Q: What is the starting design, and how does it sit? The target is an importin N-terminal domain-containing protein from Digenea, possibly just one domain of it.

Target: MDATAESVASAFAVVLGQEQGDRRLAEQRLTALEVLDSYPIVLANLTTDEQVAVGIRQLAAITLKQYVYNHWSETECPNFKPPQPSDEKPTTEL

Starting nanobody: EVQLVESGGGLVQAGGSLRLSCVASGIDLEDNLMAWYRQPPGNERDWVATILLEGLYYADSVKGRFTVSRDNAKNTLYLQMNSLEPEDTATYYCWDRFNDIWGQGTLVTVSS

Co-folded model of the target and the binder:
Amino acid sequence: MDATAESVASAFAVVLGQEQGDRRLAEQRLTALEVLDSYPIVLANLTTDEQVAVGIRQLAAITLKQYVYNHWSETECPNFKPPQPSDEKPTTEL
Amino acid sequence: EVQLVESGGGLVQAGGSLRLSCVASGIDLEDNLMAWYRQPPGNERDWVATILLEGLYYADSVKGRFTVSRDNAKNTLYLQMNSLEPEDTATYYCWDRFNDIWGQGTLVTVSS
Repeated sequence: MDATAESVASAFAVVLGQEQGDRRLAEQRLTALEVLDSYPIVLANLTTDEQVAVGIRQLAAITLKQYVYNHWSETECPNFKPPQPSDEKPTTEL
Repeated sequence: EVQLVESGGGLVQAGGSLRLSCVASGIDLEDNLMAWYRQPPGNERDWVATILLEGLYYADSVKGRFTVSRDNAKNTLYLQMNSLEPEDTATYYCWDRFNDIWGQGTLVTVSS
């Protein structure tokens, strides 16, 4: 498991309550990792790694789903970041 | 707008039971990480329990006494609290991780 995957899995373990730690700090680490080009690939690899605890795999899968949804408009229009009337799901609230 | 509304808190004697509810609007609870936290008077907010899909996770202090569940038809998260102790006295909050939204809280007071 590479260093990025290890960092994501460790932060996920804290978020799930499987390891003790500062949950706010774990979420801040995940936010910083989210900007890496490798982040969605790391989430996909964690999701499919049978040696990774099921809770972490499940969180990786759902996080990847949310990542794809949140970046849908950025993928279509990389230079465009307005409120999206064509978004299939709001990014923050209804 | 995403909203979470907790209810079911109250005064209960030690050894008693309560069931808290968290009704969600504006989101689908099924594909989300939801959690219960509690804030004892004068203290920081502590993690209590998490539900993710079929996965259930509990703080050591509540294992065997508390059960989290979800009713997707009612879009409601529940916390069943049994064998309550005075140390369980706190304001209980539900949390939606992906929207980072908290409810207003519901107070549970456990008297000895």

A: Structures and binding changes alike come from a computational model, not from measurements. Numbering runs sequentially along each chain, without an antibody scheme.

The binder's L33, L52, L53 and F98 cover a helical patch formed by target Q58, L59, I62 and T63, while its Y57 lies against target L16 and Q18. Binder D31 and R97 form salt bridges with target K65 and E27, respectively, and framework Y37 and W47 meet target R23.

Q: Taking that as the parent, what does L33S/L52R do? Both binder leucines touch target L59, and L52 also reaches Q58 and I62.

A: Computed binding goes down sharply, and no reliable pose emerges. A small polar group and a charge probably make poor cover for this hydrophobic patch.

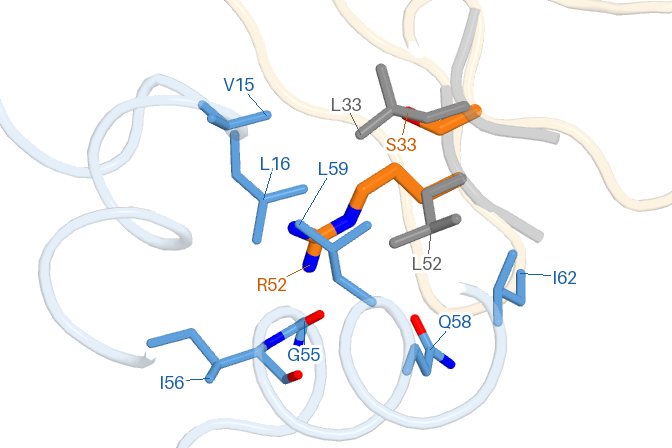
L33S/L52R on the parent's pose near target Q58, L59 and I62, with old side chains gray, new ones orange and target residues blue. The close-ups each come from a single predicted structure, whose polar contacts are dashed; the text goes by what most predictions agree on, which may be fewer bonds.

Q: And F98N/N99A? In CDR3, F98 rests on target I62 and T63, while N99 has no steady partner.

A: The predicted effect is strongly negative, with the placement uncertain. Losing the ring is the likelier cause, though neither replacement appears alone.

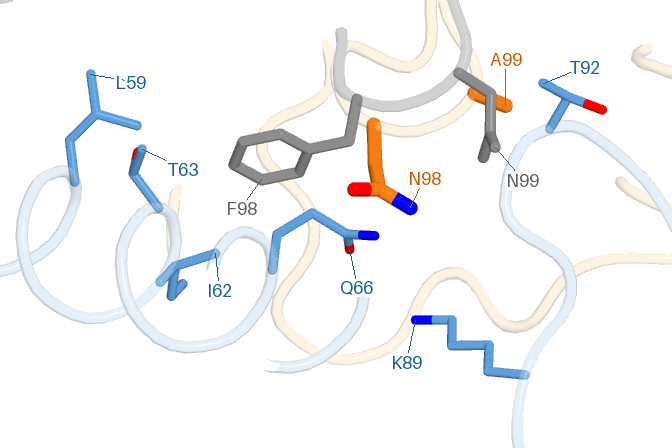
F98N/N99A on the parent's pose, near target I62 and T63.

Q: What about Y57V/W95R? Y57 contacts target L16 and Q18, and W95 grazes target E27.

A: This is predicted to weaken binding greatly, leaving no dependable pose. Arginine could in principle pair with E27, but removing tryptophan may disturb the support for CDR3.

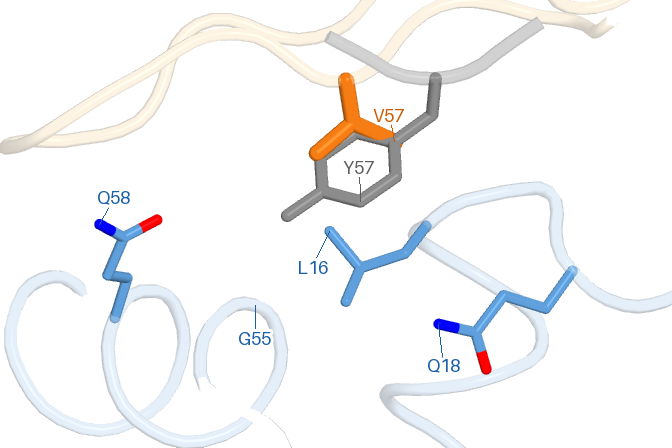
Y57V near target L16 and Q18.

Q: How does L52I/G55D fare? In CDR2, L52 touches target Q58, L59 and I62, and the binder's G55 holds no contact.

A: Computed binding falls steeply, without a settled pose. Isoleucine's branching may fit poorly, or aspartate may bring an unwelcome charge.

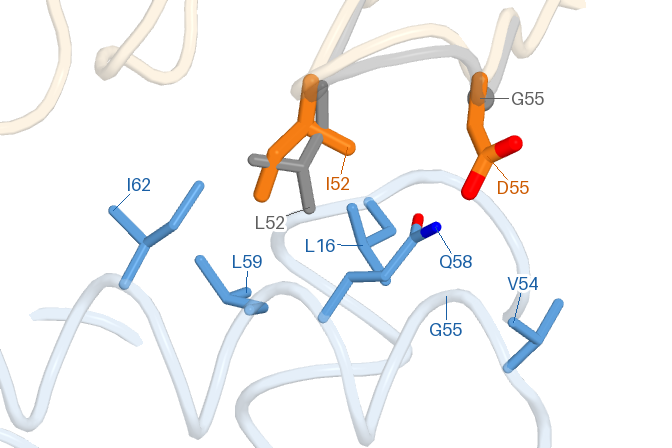
L52I/G55D on the parent's pose, near target G55, Q58 and L59.

Q: Y57T/N99Q changes the tyrosine beside target L16 and Q18, plus the unengaged N99. What happens?

A: The predicted effect is about neutral, so the parent stays. T57 touches target L16 and G17 and hydrogen-bonds to the L16 backbone, perhaps compensating for the ring. Q99 only brushes target Q66.

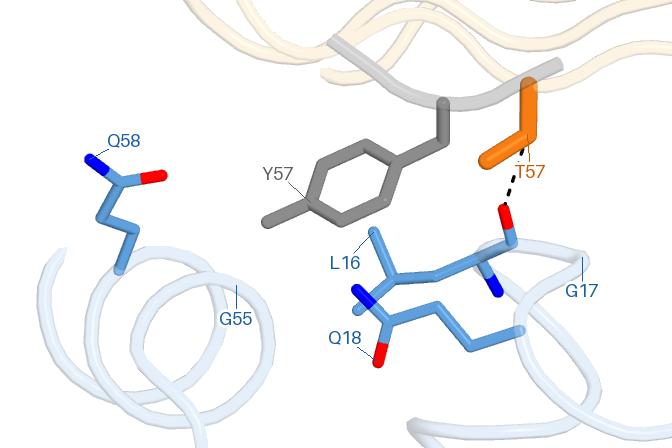
Y57T near target L16, G17 and Q18.

Q: What of L33V/D100N? L33 in CDR1 leans on target L59, and D100 in CDR3 has no lasting contact.

A: Computed binding goes up, and this becomes the parent. The pose shifts: V33 meets target I62, F98 gains target Q66, and Y37 loses its hydrogen bond to target R23. N100 remains unengaged. The shorter side chain or the removed charge may let the binder settle differently.

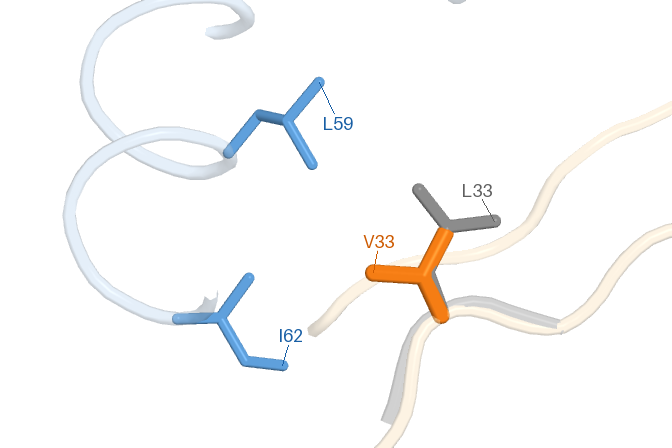
L33V near target L59 and I62, with the old binder laid onto the new pose.

Q: And V33I/T50Y/R97L? V33 touches target I62, T50 skims target V15 and L16, and R97 pairs with target E27.

A: The mutant is predicted to weaken binding severely and has no trustworthy pose. Leucine cannot keep the salt bridge, and the two larger side chains may crowd the interface.

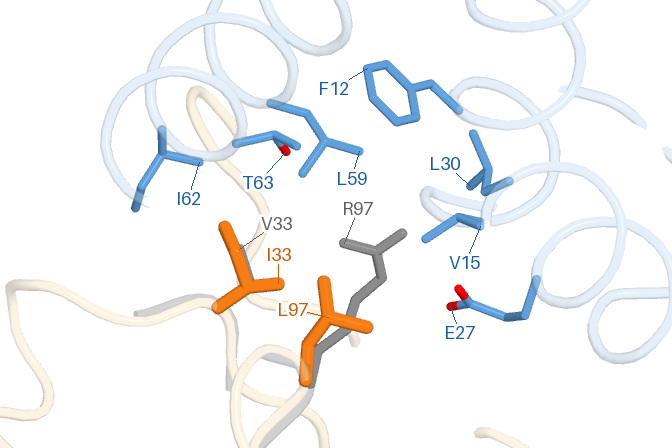
V33I and R97L on the parent's pose, near target E27, L59 and I62.

Q: What does D31E/L52F/G55L do? D31 pairs with target K65, L52 now touches target Q58 and L59, and binder G55 grazes that same Q58.

A: It is predicted to strengthen binding and is carried forward. E31 keeps the salt bridge, F52 spans target L16, Q58, L59 and I62, and L55 lies against the target's G55. Y37 regains its hydrogen bond, though V33 and F98 lose some contacts. Broader hydrophobic cover plausibly helps, but no single replacement can take the credit.

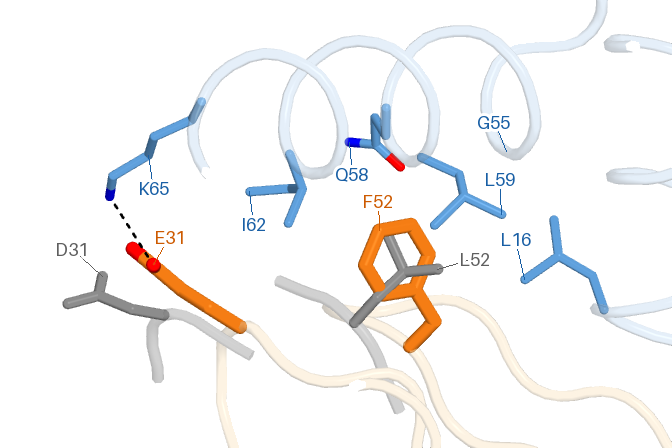
D31E and L52F near target L16, Q58, L59, I62 and K65.

Q: How about L55F/F98T? L55 sits on target G55, and F98 on target L59 and I62.

A: The predicted effect is heavily negative, and the pose is unresolved. Threonine probably covers too little of the patch, while F55 may be too bulky.

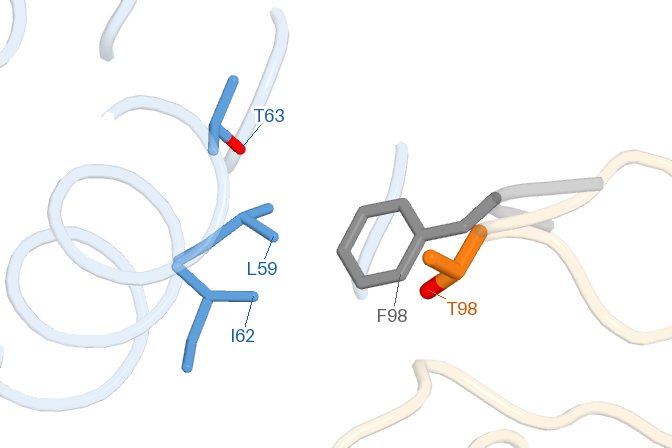
F98T on the parent's pose, near target L59, I62 and T63.

Q: And Y57R/F98L? Y57 lines target L16, G17 and Q18, while F98 covers target L59 and I62.

A: Computed binding drops a long way, with no convincing placement. Both rings go at once, and their flat surfaces may be hard to replace with these side chains.

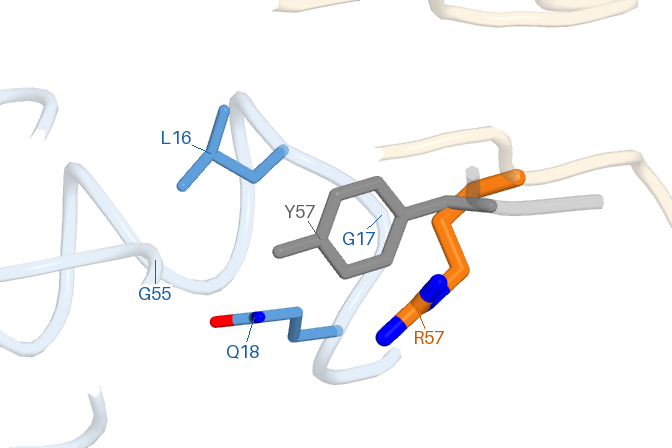
Y57R near target L16, G17 and Q18.

Q: L53A/L55V trims two CDR2 leucines, which touch target Q58 and G55, respectively. What follows?

A: A large fall in computed binding. The pose shifts, A53 loses touch with the target, and V55 meets target Q58. Y57 gains a hydrogen bond to target Q18, but F98 leaves target L59. The leucines' length may help seat the loop.

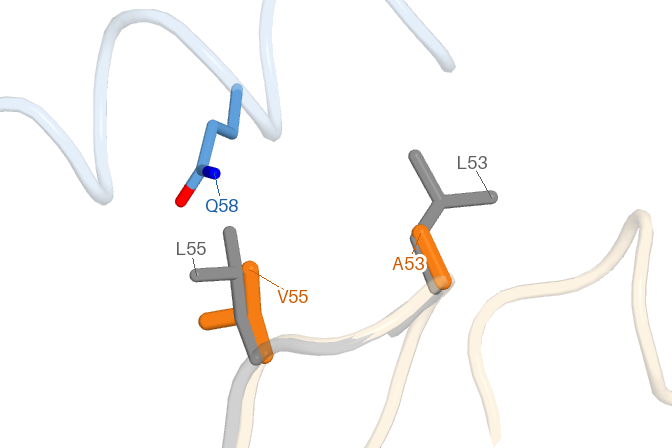
L53A/L55V near target Q58, with the old binder laid onto the new pose.

Q: What about Y57E/R97Y? Y57 lies along target L16 to Q18, and R97 touches target V15 and pairs with E27.

A: The predicted effect is negative. E57 keeps target G17 and Q18 but loses L16, while Y97 contacts target V15 and L30 without the salt bridge. Either loss could contribute.

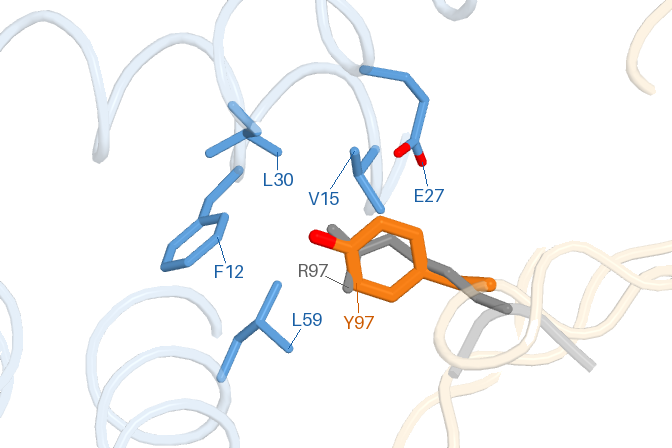
R97Y near target V15, E27 and L30.

Q: And V33L/L56T/R97Y? V33 now touches target L16, L56 has no steady partner, and R97 meets target V15 and E27.

A: Computed binding is essentially unchanged, and the parent is kept. L33 reaches target V15, L16 and L59, Y97 touches V15 and L59 too, and T56 stays unengaged. Added hydrophobic contact may offset the missing salt bridge, which suggests that R97 is replaceable in some settings.

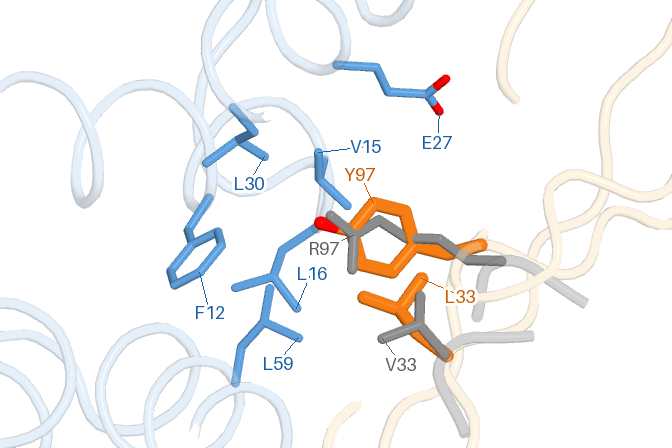
V33L and R97Y near target V15, L16, E27 and L59.

Q: What happens with L29I/N32S? Neither CDR1 residue is in steady contact with the target.

A: The predicted effect is positive, making this the parent. Neither new residue engages the target, and R97 loses some packing against target E27 while keeping the salt bridge. The contacts do not explain the gain; a change in loop shape is one possibility.

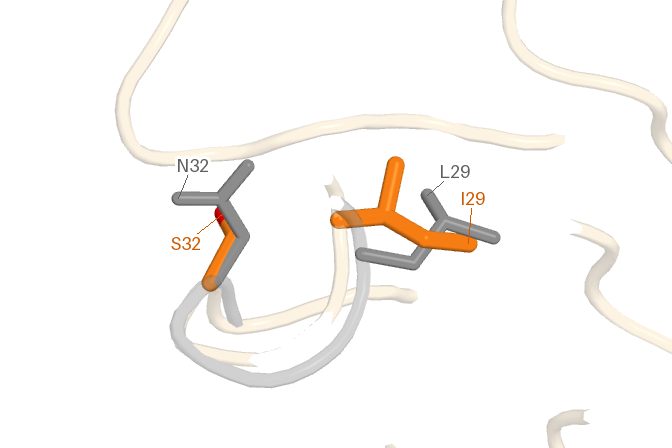
L29I/N32S, with no target residue close enough to be drawn.

Q: How does F52I/F98L fare? Both rings touch target L59 and I62; F52 also meets target L16 and Q58, and F98 target Q66.

A: It is predicted to weaken binding substantially. The pose shifts, I52 no longer reaches target L16, and L98 retains only target I62. Framework D60 also loses a hydrogen bond to target Q20. Hydrophobicity alone seems insufficient, and size and shape probably matter.

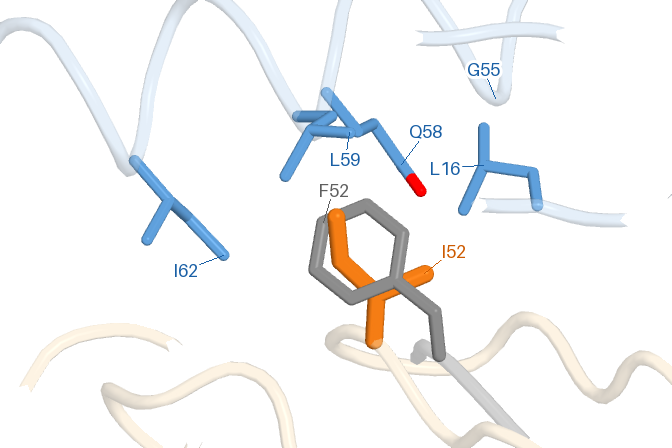
F52I near target L16, Q58, L59 and I62.

Q: And Y57R/R97H/F98T? Y57 lines target L16 to Q18, R97 meets target V15 and E27, and F98 covers target L59, I62 and Q66.

A: Computed binding goes far down, with no credible pose. Three contact sites change together, so the cause cannot be assigned to one.

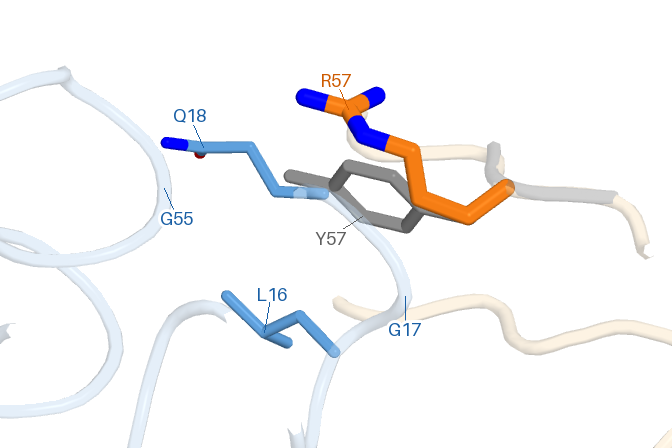
Y57R on the parent's pose, near target L16, G17 and Q18.

Q: Which design comes out best overall?

A: The one carrying L29I/D31E/N32S/L33V/L52F/G55L/D100N. Its predicted binding is much stronger than the starting design's, and its interface is modelled with confidence.

Final nanobody: EVQLVESGGGLVQAGGSLRLSCVASGIDIEESVMAWYRQPPGNERDWVATIFLELLYYADSVKGRFTVSRDNAKNTLYLQMNSLEPEDTATYYCWDRFNNIWGQGTLVTVSS

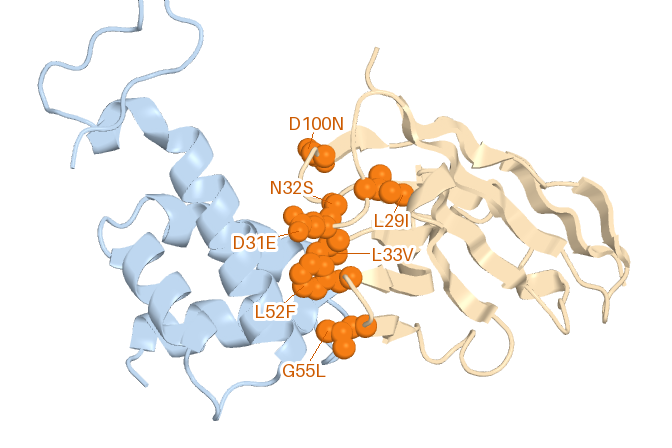
The final complex, with the target pale blue, the binder pale orange and side chains that differ from the start as orange spheres.

Q: So what does this target want from a binder?

A: The predictions favor broad hydrophobic cover of target L16, L59 and I62. Phenylalanines at binder positions 52 and 98 supply it, supported by V33 and L53. Tyrosine at binder 57 suits the target's L16 to Q18 stretch, though threonine is tolerated in one pairing.

Around that core, they favor an acidic residue at binder 31 for target K65, and arginine at 97 for target E27 unless added packing compensates. Framework Y37 and W47 meet target R23, and D60 meets target Q20.

The predictions argue against polar or charged side chains on the hydrophobic patch, a charge at binder 57, and trimming L53 and L55 together. Every mutant that replaces F98 fares far worse, although each includes other replacements, so this advice rests on combinations.